# Recognition of a Verruc_Plancto-restricted protein by a helical minibinder

The surface that the binder covered on this Verruc_Plancto-restricted protein, from a Verrucomicrobiota bacterium, comprised a methionine-bearing helical patch, adjoining loops and a proline-rich stretch near the end of the chain shown. All structures and binding outcomes described here were computed, and none was measured.

Target sequence: MPDEKFTTAVENIIARDQRYHPDSYDFVQSALIYTQEKIKQTRGKIGHVSGQELLEGIKEYALNEFASMATMVFAEWGITRCEDFAEIVFNMVEEGMLSKTDQDSKEDFRKGFDFYEAFTKPFLPPSKR

Starting binder, 68 residues: DRRDRRDRRQLEIFFRVQKEFREVLRSIQKEIRESGDDSSEKKREAREELRRAIRVAKREYFEFLREI

Predicted complex (target, then binder):
Amino acid sequence: MPDEKFTTAVENIIARDQRYHPDSYDFVQSALIYTQEKIKQTRGKIGHVSGQELLEGIKEYALNEFASMATMVFAEWGITRCEDFAEIVFNMVEEGMLSKTDQDSKEDFRKGFDFYEAFTKPFLPPSKR
Amino acid sequence: DRRDRRDRRQLEIFFRVQKEFREVLRSIQKEIRESGDDSSEKKREAREELRRAIRVAKREYFEFLREI
């Protein structure tokens, strides 16, 4: 069964911010869990995930889940650039679903990956890259 | 020139998979819009349909890539 606390929190966010599809919040939470597990394997324990680490995890997780369709799925969710992920993350922080440090900011997401480079180019033949 | 032919075939399957997936996305959106049903059940059904479409598209692309 879906977590009722999670569902209620997303409904609260959507009531005040309709830019992003509800499924985008499920996606970002799953991507964070994926990222935390990956960092745990590298560092031996779980710690705070930076915005840049989360963006890298989002890219990897999206490739696993959606492959070359990721850009289209994200567009359906209202996500066209990495700054949109910052908006989603900070909505989740405001709702108490995630924690942040005072050093975390939306600016961390401005220098994120390009969607074409991440989700389209790797699936083209070498001659077309 | 076999490499050029292989590259054209890879590009063909890539765009075909993209086109087919886009058509499924449009179909899902149209059904939601026309039903007017905003229930949790309807949203869950749409989500499952999307995941199925992604699995099909991934399988088609990667199986084709393996064969060329």
């Amino acid at each position: 069964m879906p977590d009722e606390k999670f569902t209620t929190a997303v409904e609260n966010i959507i009531a005040r911010d309709q830019r992003y599809h509800p499924d985008s919040y499920d996606f970002v939470q799953s991507a964070l869990i994926y990222t935390q597990e990956k960092i745990k394997q590298t560092r031996g324990k779980i710690g705070h995930v930076s915005g840049q680490e989360l963006l890298e995890g989002i890219k990897e997780y999206a490739l696993n889940e959606f492959a070359s369709m990721a850009t289209m799925v994200f567009a359906e969710w209202g996500i066209t650039r990495c700054e949109d992920f910052a908006e989603i993350v900070f909505n989740m922080v405001e709702e108490g679903m995630l924690s942040k440090t005072d050093q975390d900011s939306k600016e961390d997401f401005r220098k994120g990956f390009d969607f074409y480079e991440a989700f389209t180019k790797p699936f083209l033949p070498p001659s077309k890259r | 020139d076999r490499r050029d032919r292989r590259d054209r075939r890879q590009l063909e399957i890539f765009f075909r998979v993209q086109k087919e997936f886009r058509e499924v996305l449009r179909s899902i959106q149209k059904e939601i819009r026309e039903s007017g049903d905003d229930s949790s059940e309807k949203k869950r059904e749409a989500r499952e349909e999307l995941r199925r479409a992604i699995r099909v598209a991934k399988r088609e692309y990667f199986e084709f890539l393996r064969e060329i």

The binder's first helix lay against target residues S68 to E76 and T120 to K128. Its second met target D23, N64 to M69, and F123. Each trial mutated the best design so far, called the parent sequence, and was compared with it.

## 1. I54F

With I54F, predicted binding was far poorer. In the second helix, I54 had rested against target F66, but the mutant could not be placed on the target with confidence. The site probably lacked room for a rigid aromatic ring, and the mutation was dropped.

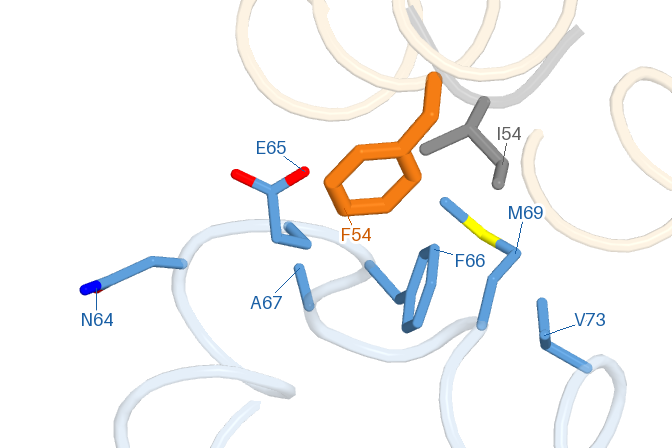
I54F near target F66, A67 and M69, with the old side chain gray, the new one orange and target residues blue. In every panel, a dashed line is a polar contact in that particular model; only those that persist from model to model count as bonds in the text.

## 2. K58W

K58W was modelled as a much looser binder than the parent sequence and was discarded. The second-helix lysine had touched target A67 and hydrogen-bonded to the N64 backbone. Tryptophan kept A67 and reached target F123 but gave up that bond, while binder Q10 and Q29 also lost hydrogen bonds. A new salt bridge from binder R26 to target E76 apparently could not compensate.

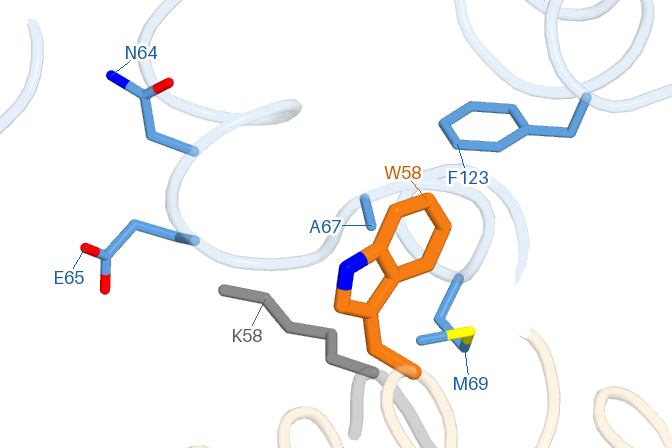
K58W beside target N64, A67 and F123.

## 3. F62I

F62I amounted to a downgrade in predicted binding, so phenylalanine stayed. Its ring had leaned on target F123 from the second helix, whereas isoleucine found no lasting partner, perhaps for lack of reach. The hydrogen bonds from binder Q10 and Q29 to the target also disappeared.

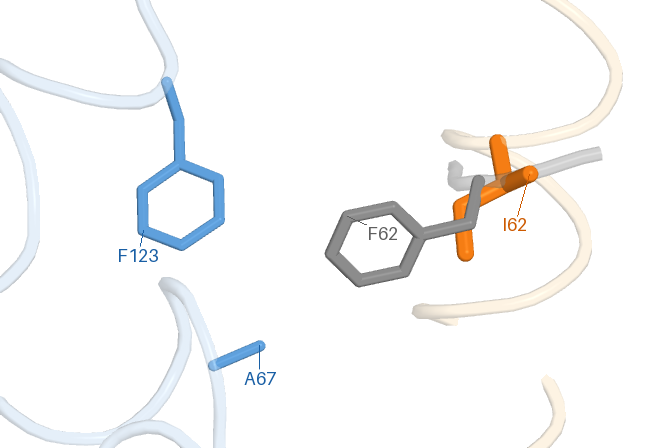
F62I with target A67 and F123.

## 4. A57V/Y61F

The computed verdict on A57V/Y61F was a severely impaired binder, and neither second-helix mutation was kept. Valine touched target M69 as alanine had. F61 still met target F123 but lacked the hydroxyl to bond with its backbone, and binder Q18 lost its bond to the target S68 backbone. Either the missing bonds or valine's branching close to the helix could have been responsible.

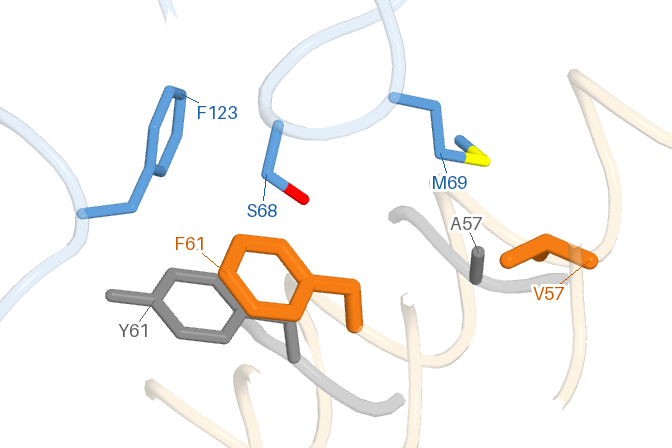
A57V/Y61F against target S68, M69 and F123.

## 5. A57W

The A57W variant was predicted to lose much of its affinity and was rejected. Alanine had met only target M69, while tryptophan spread over A67, S68 and F123 as well. The added contacts did not explain the loss, though so large a ring may have disturbed the seating of the helix.

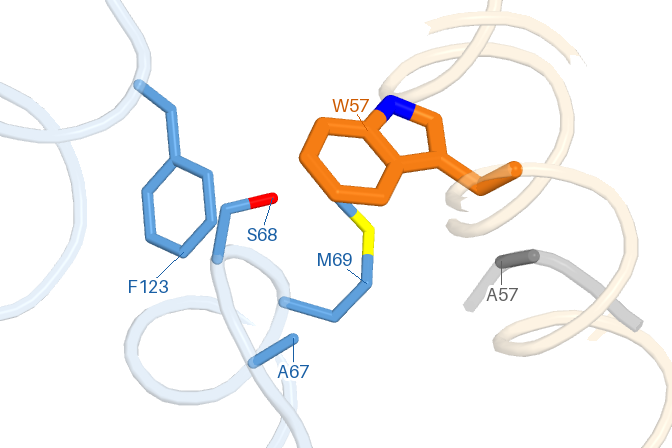
A57W among target A67, S68, M69 and F123.

## 6. L11G

With L11G, expected binding was comparable, and the parent sequence stood. In the first helix, leucine had lain against target P125 and K128; glycine only grazed P125. Binder D7 and Q10 gained hydrogen bonds to the target backbone, while Q18 lost its backbone bond. The leucine side chain appeared dispensable.

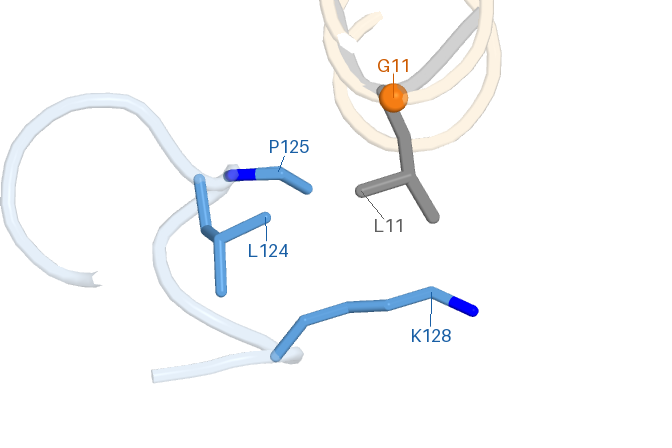
L11G near target L124, P125 and K128.

## 7. Q10W

Q10W was modelled as a tighter binder and became the parent sequence. The first-helix glutamine had hydrogen-bonded to the backbone of target F123 and touched P125. Tryptophan preserved the bond while covering L124, P125 and P126. Its indole plausibly suited this stretch by combining an NH donor with a flat face for proline rings.

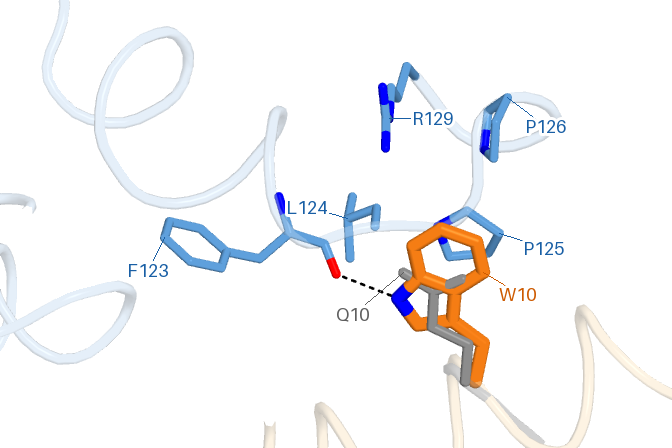
Q10W beside target F123, L124, P125 and P126.

## 8. R22Y

R22Y was a neutral mutation for predicted binding and was not adopted. Arginine and tyrosine both rested on target M72 from the first helix, suggesting that this contact did not depend on a positive charge.

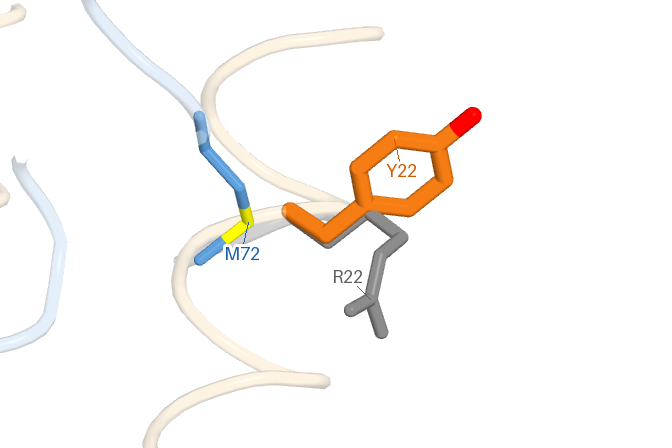
R22Y next to target M72.

## 9. F14Y/Q18N

The computed verdict on F14Y/Q18N was an equivalent binder, leaving the parent sequence unchanged. In the first helix, Y14 retained phenylalanine's contacts with target F123 and L124 but not T120. N18, like glutamine, bonded to target S68 and touched M72. Conserving the ring and the amide seemed sufficient.

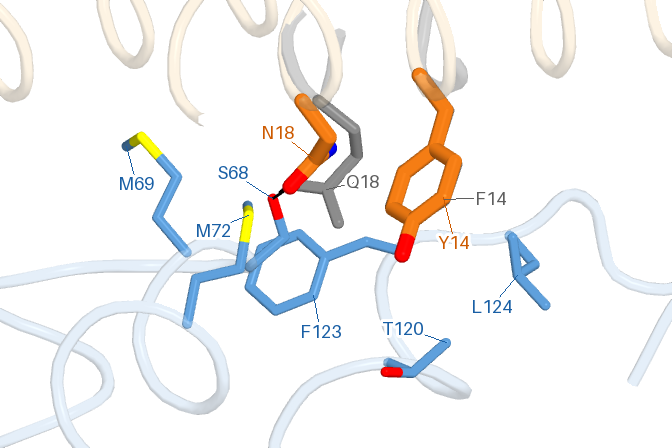
F14Y/Q18N with target S68, M72, T120, F123 and L124.

## 10. L11E

The L11E variant was expected to keep about the same affinity and was not retained. Glutamate took over leucine's contacts with target P125 and K128, without a salt bridge to the lysine. Binder F14 and F15 picked up target S68 and L124, respectively, to no evident benefit.

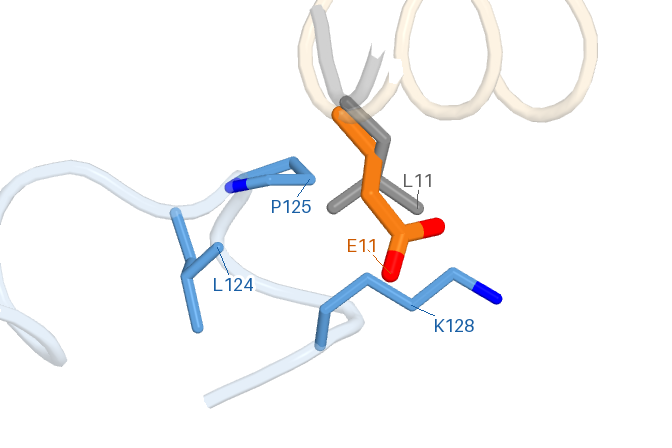
L11E beside target L124, P125 and K128.

## 11. D7E/Y61F

With D7E/Y61F, predicted binding was comparable, so the parent sequence remained. In the first helix, E7 touched target P125 and bonded to S127 as aspartate had. F61 again lost the bond to the target F123 backbone, while binder F62 gained contact with that residue. This tolerance cast suspicion on valine in trial 4, although the backgrounds differed.

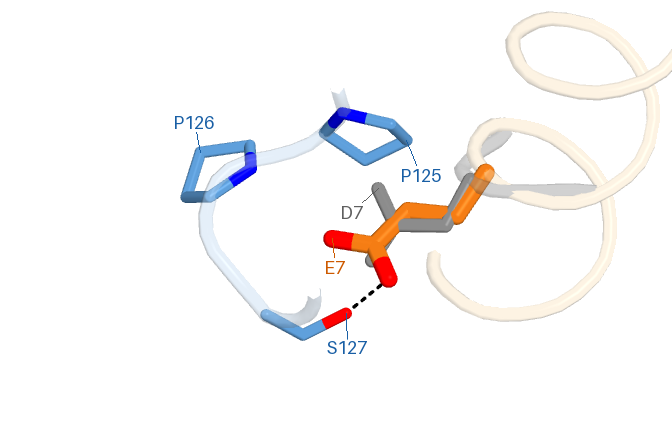
D7E near target P125, P126 and S127.

## 12. F14D/R47I

F14D/R47I was modelled as far looser, with no reliable bound arrangement, and was discarded. Binder F14 had nestled among target T120, F123 and L124, and second-helix R47 had formed a salt bridge with target D23. Placing a carboxylate in a largely nonpolar site and removing an ion pair could each have been costly; the trial did not separate them.

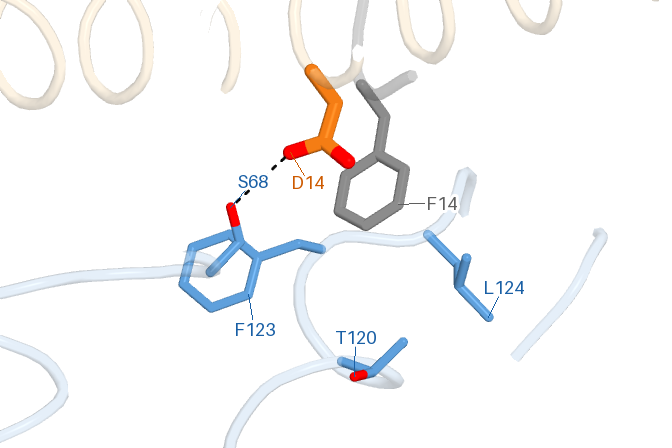
F14D among target S68, T120, F123 and L124.

## 13. F21Y/L25I

F21Y/L25I represented a steep downgrade in predicted binding and was dropped. In the first helix, F21 had sat on target M69, M72 and V73, whereas tyrosine merely brushed the methionines. I25 kept leucine's contact with M72 and added M69, and polar contacts around target E76 rearranged. A hydroxyl may have suited this oily patch poorly, though L25I could have contributed.

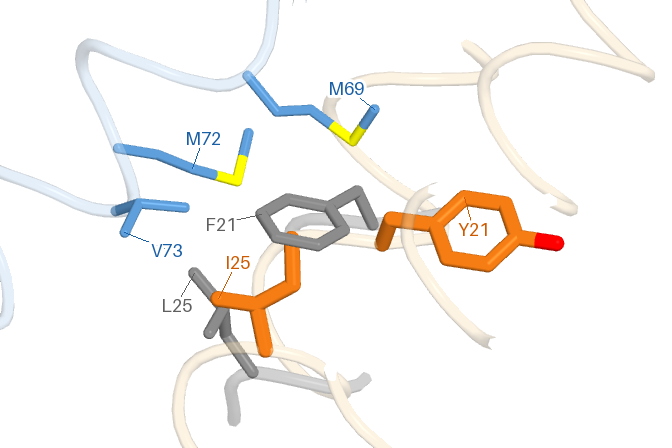
F21Y/L25I against target M69, M72 and V73.

## 14. F21W

The computed verdict on F21W was a greatly impaired binder, and phenylalanine stayed. Tryptophan met the same target residues, M69, M72 and V73, so the contacts offered little explanation. Together with trial 13, the result suggested a site closely fitted to a plain phenyl ring.

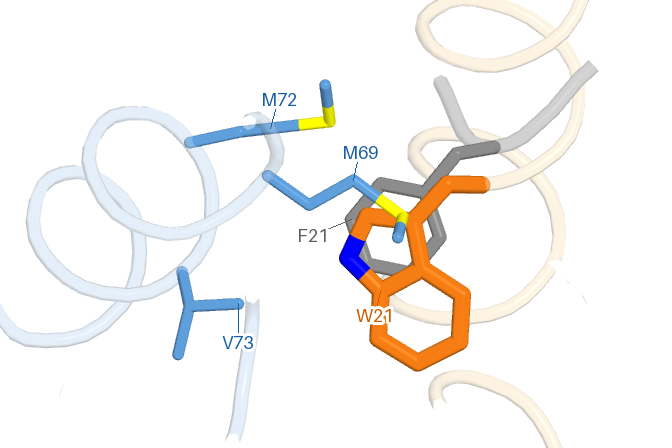
F21W against target M69, M72 and V73.

## 15. L11K

The L11K variant was predicted to roughly match the parent sequence in affinity and did not replace it. Lysine kept target P125 but lost K128, while binder F14 and F15 again reached target S68 and L124. Position 11 had now tolerated glycine and either charge.

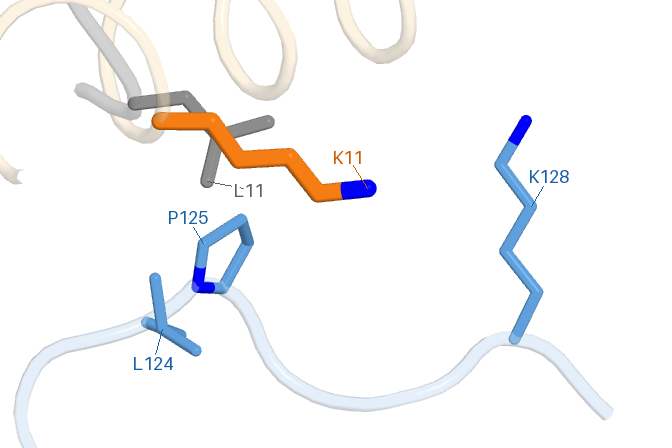
L11K near target L124, P125 and K128.

## 16. D7L/I54W

With D7L/I54W, expected binding was far poorer, and both mutations were rejected. Binder D7 had engaged target P125 and S127, and I54 had met target F66, but the mutant yielded no trustworthy complex. The resemblance to I54F pointed to aromatic bulk at position 54, without clearing D7L.

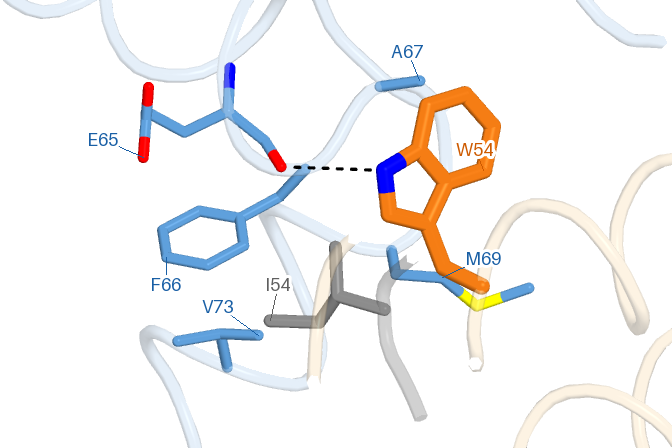
I54W beside target F66, A67 and M69.

## 17. Q29R/A57L

Q29R/A57L was modelled as tighter, and both mutations entered the parent sequence. In the first helix, R29 replaced glutamine's hydrogen bond to target E76 with a salt bridge. L57 kept alanine's contact with target M69, which binder V17 now also reached, while binder R22 left target M72. Charge pairing, fuller nonpolar packing around M69, or both may have supplied the gain.

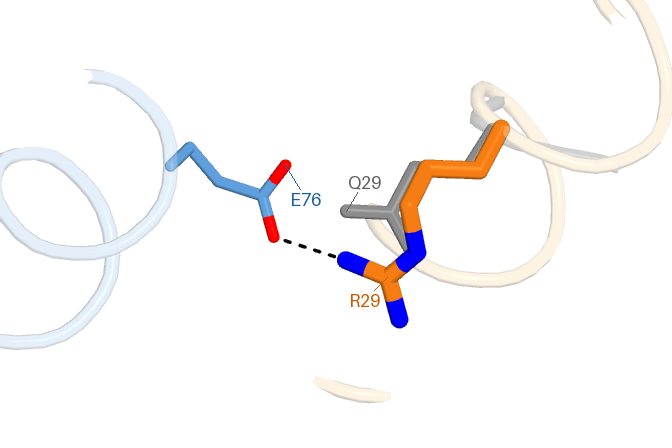
Q29R with target E76.

## 18. W10Q/F15D

W10Q/F15D counted as neutral for predicted binding and was not adopted. Glutamine retained the bond to the target F123 backbone and the P125 contact but relinquished L124 and P126. Neither residue at first-helix position 15 steadily touched the target. The contacts left unexplained why this reversal of trial 7 cost so little; D15 or the altered background may have compensated.

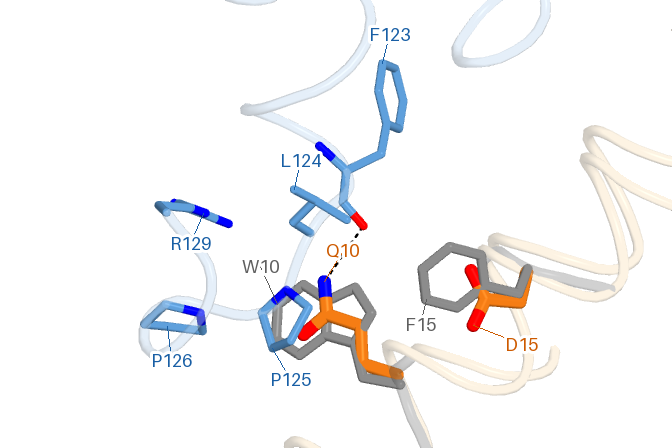
W10Q/F15D with target F123, L124, P125 and P126.

## The resulting design and the target's preferences

The best design carried Q10W/Q29R/A57L. It was predicted to bind better than the starting binder, and its interface was modelled with confidence.

Final sequence: DRRDRRDRRWLEIFFRVQKEFREVLRSIRKEIRESGDDSSEKKREAREELRRAIRVLKREYFEFLREI

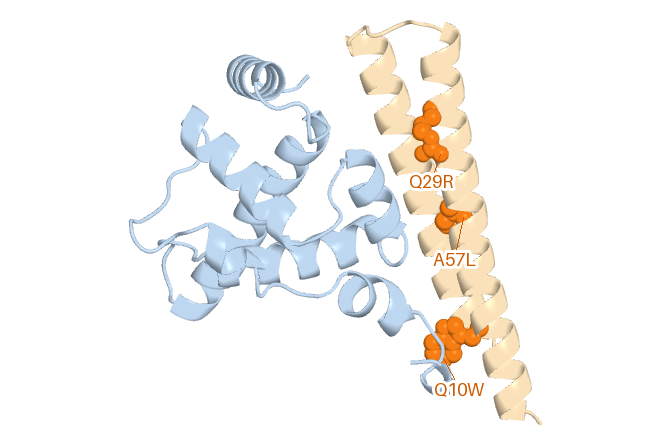
The final complex, with the target pale blue, the binder pale orange and the Q10W/Q29R/A57L side chains as orange spheres.

The predictions favored a closely fitted nonpolar core over target F66, M69, M72 and V73, with binder phenylalanine at 21, isoleucine at 54 and leucine at 57. That leucine was tested only alongside arginine at 29, which paired with target E76. Along target F123 to P126, they favored an aromatic ring at binder position 14 and tryptophan at 10, although the latter's advantage seemed to depend on context.

The favored designs also kept an amide at binder position 18 for target S68, K58 for the target N64 backbone and R47 for target D23. Binder positions 11 and 22 accepted every substitution tried. The changes to avoid were aromatic residues at 54, tryptophan at 21, 57 or 58, and isoleucine at 62, even though F62 made no steady contact in the final complex. Aspartate at 14, tyrosine at 21 and valine at 57 were also suspect, but each was predicted to weaken binding only in the company of another mutation.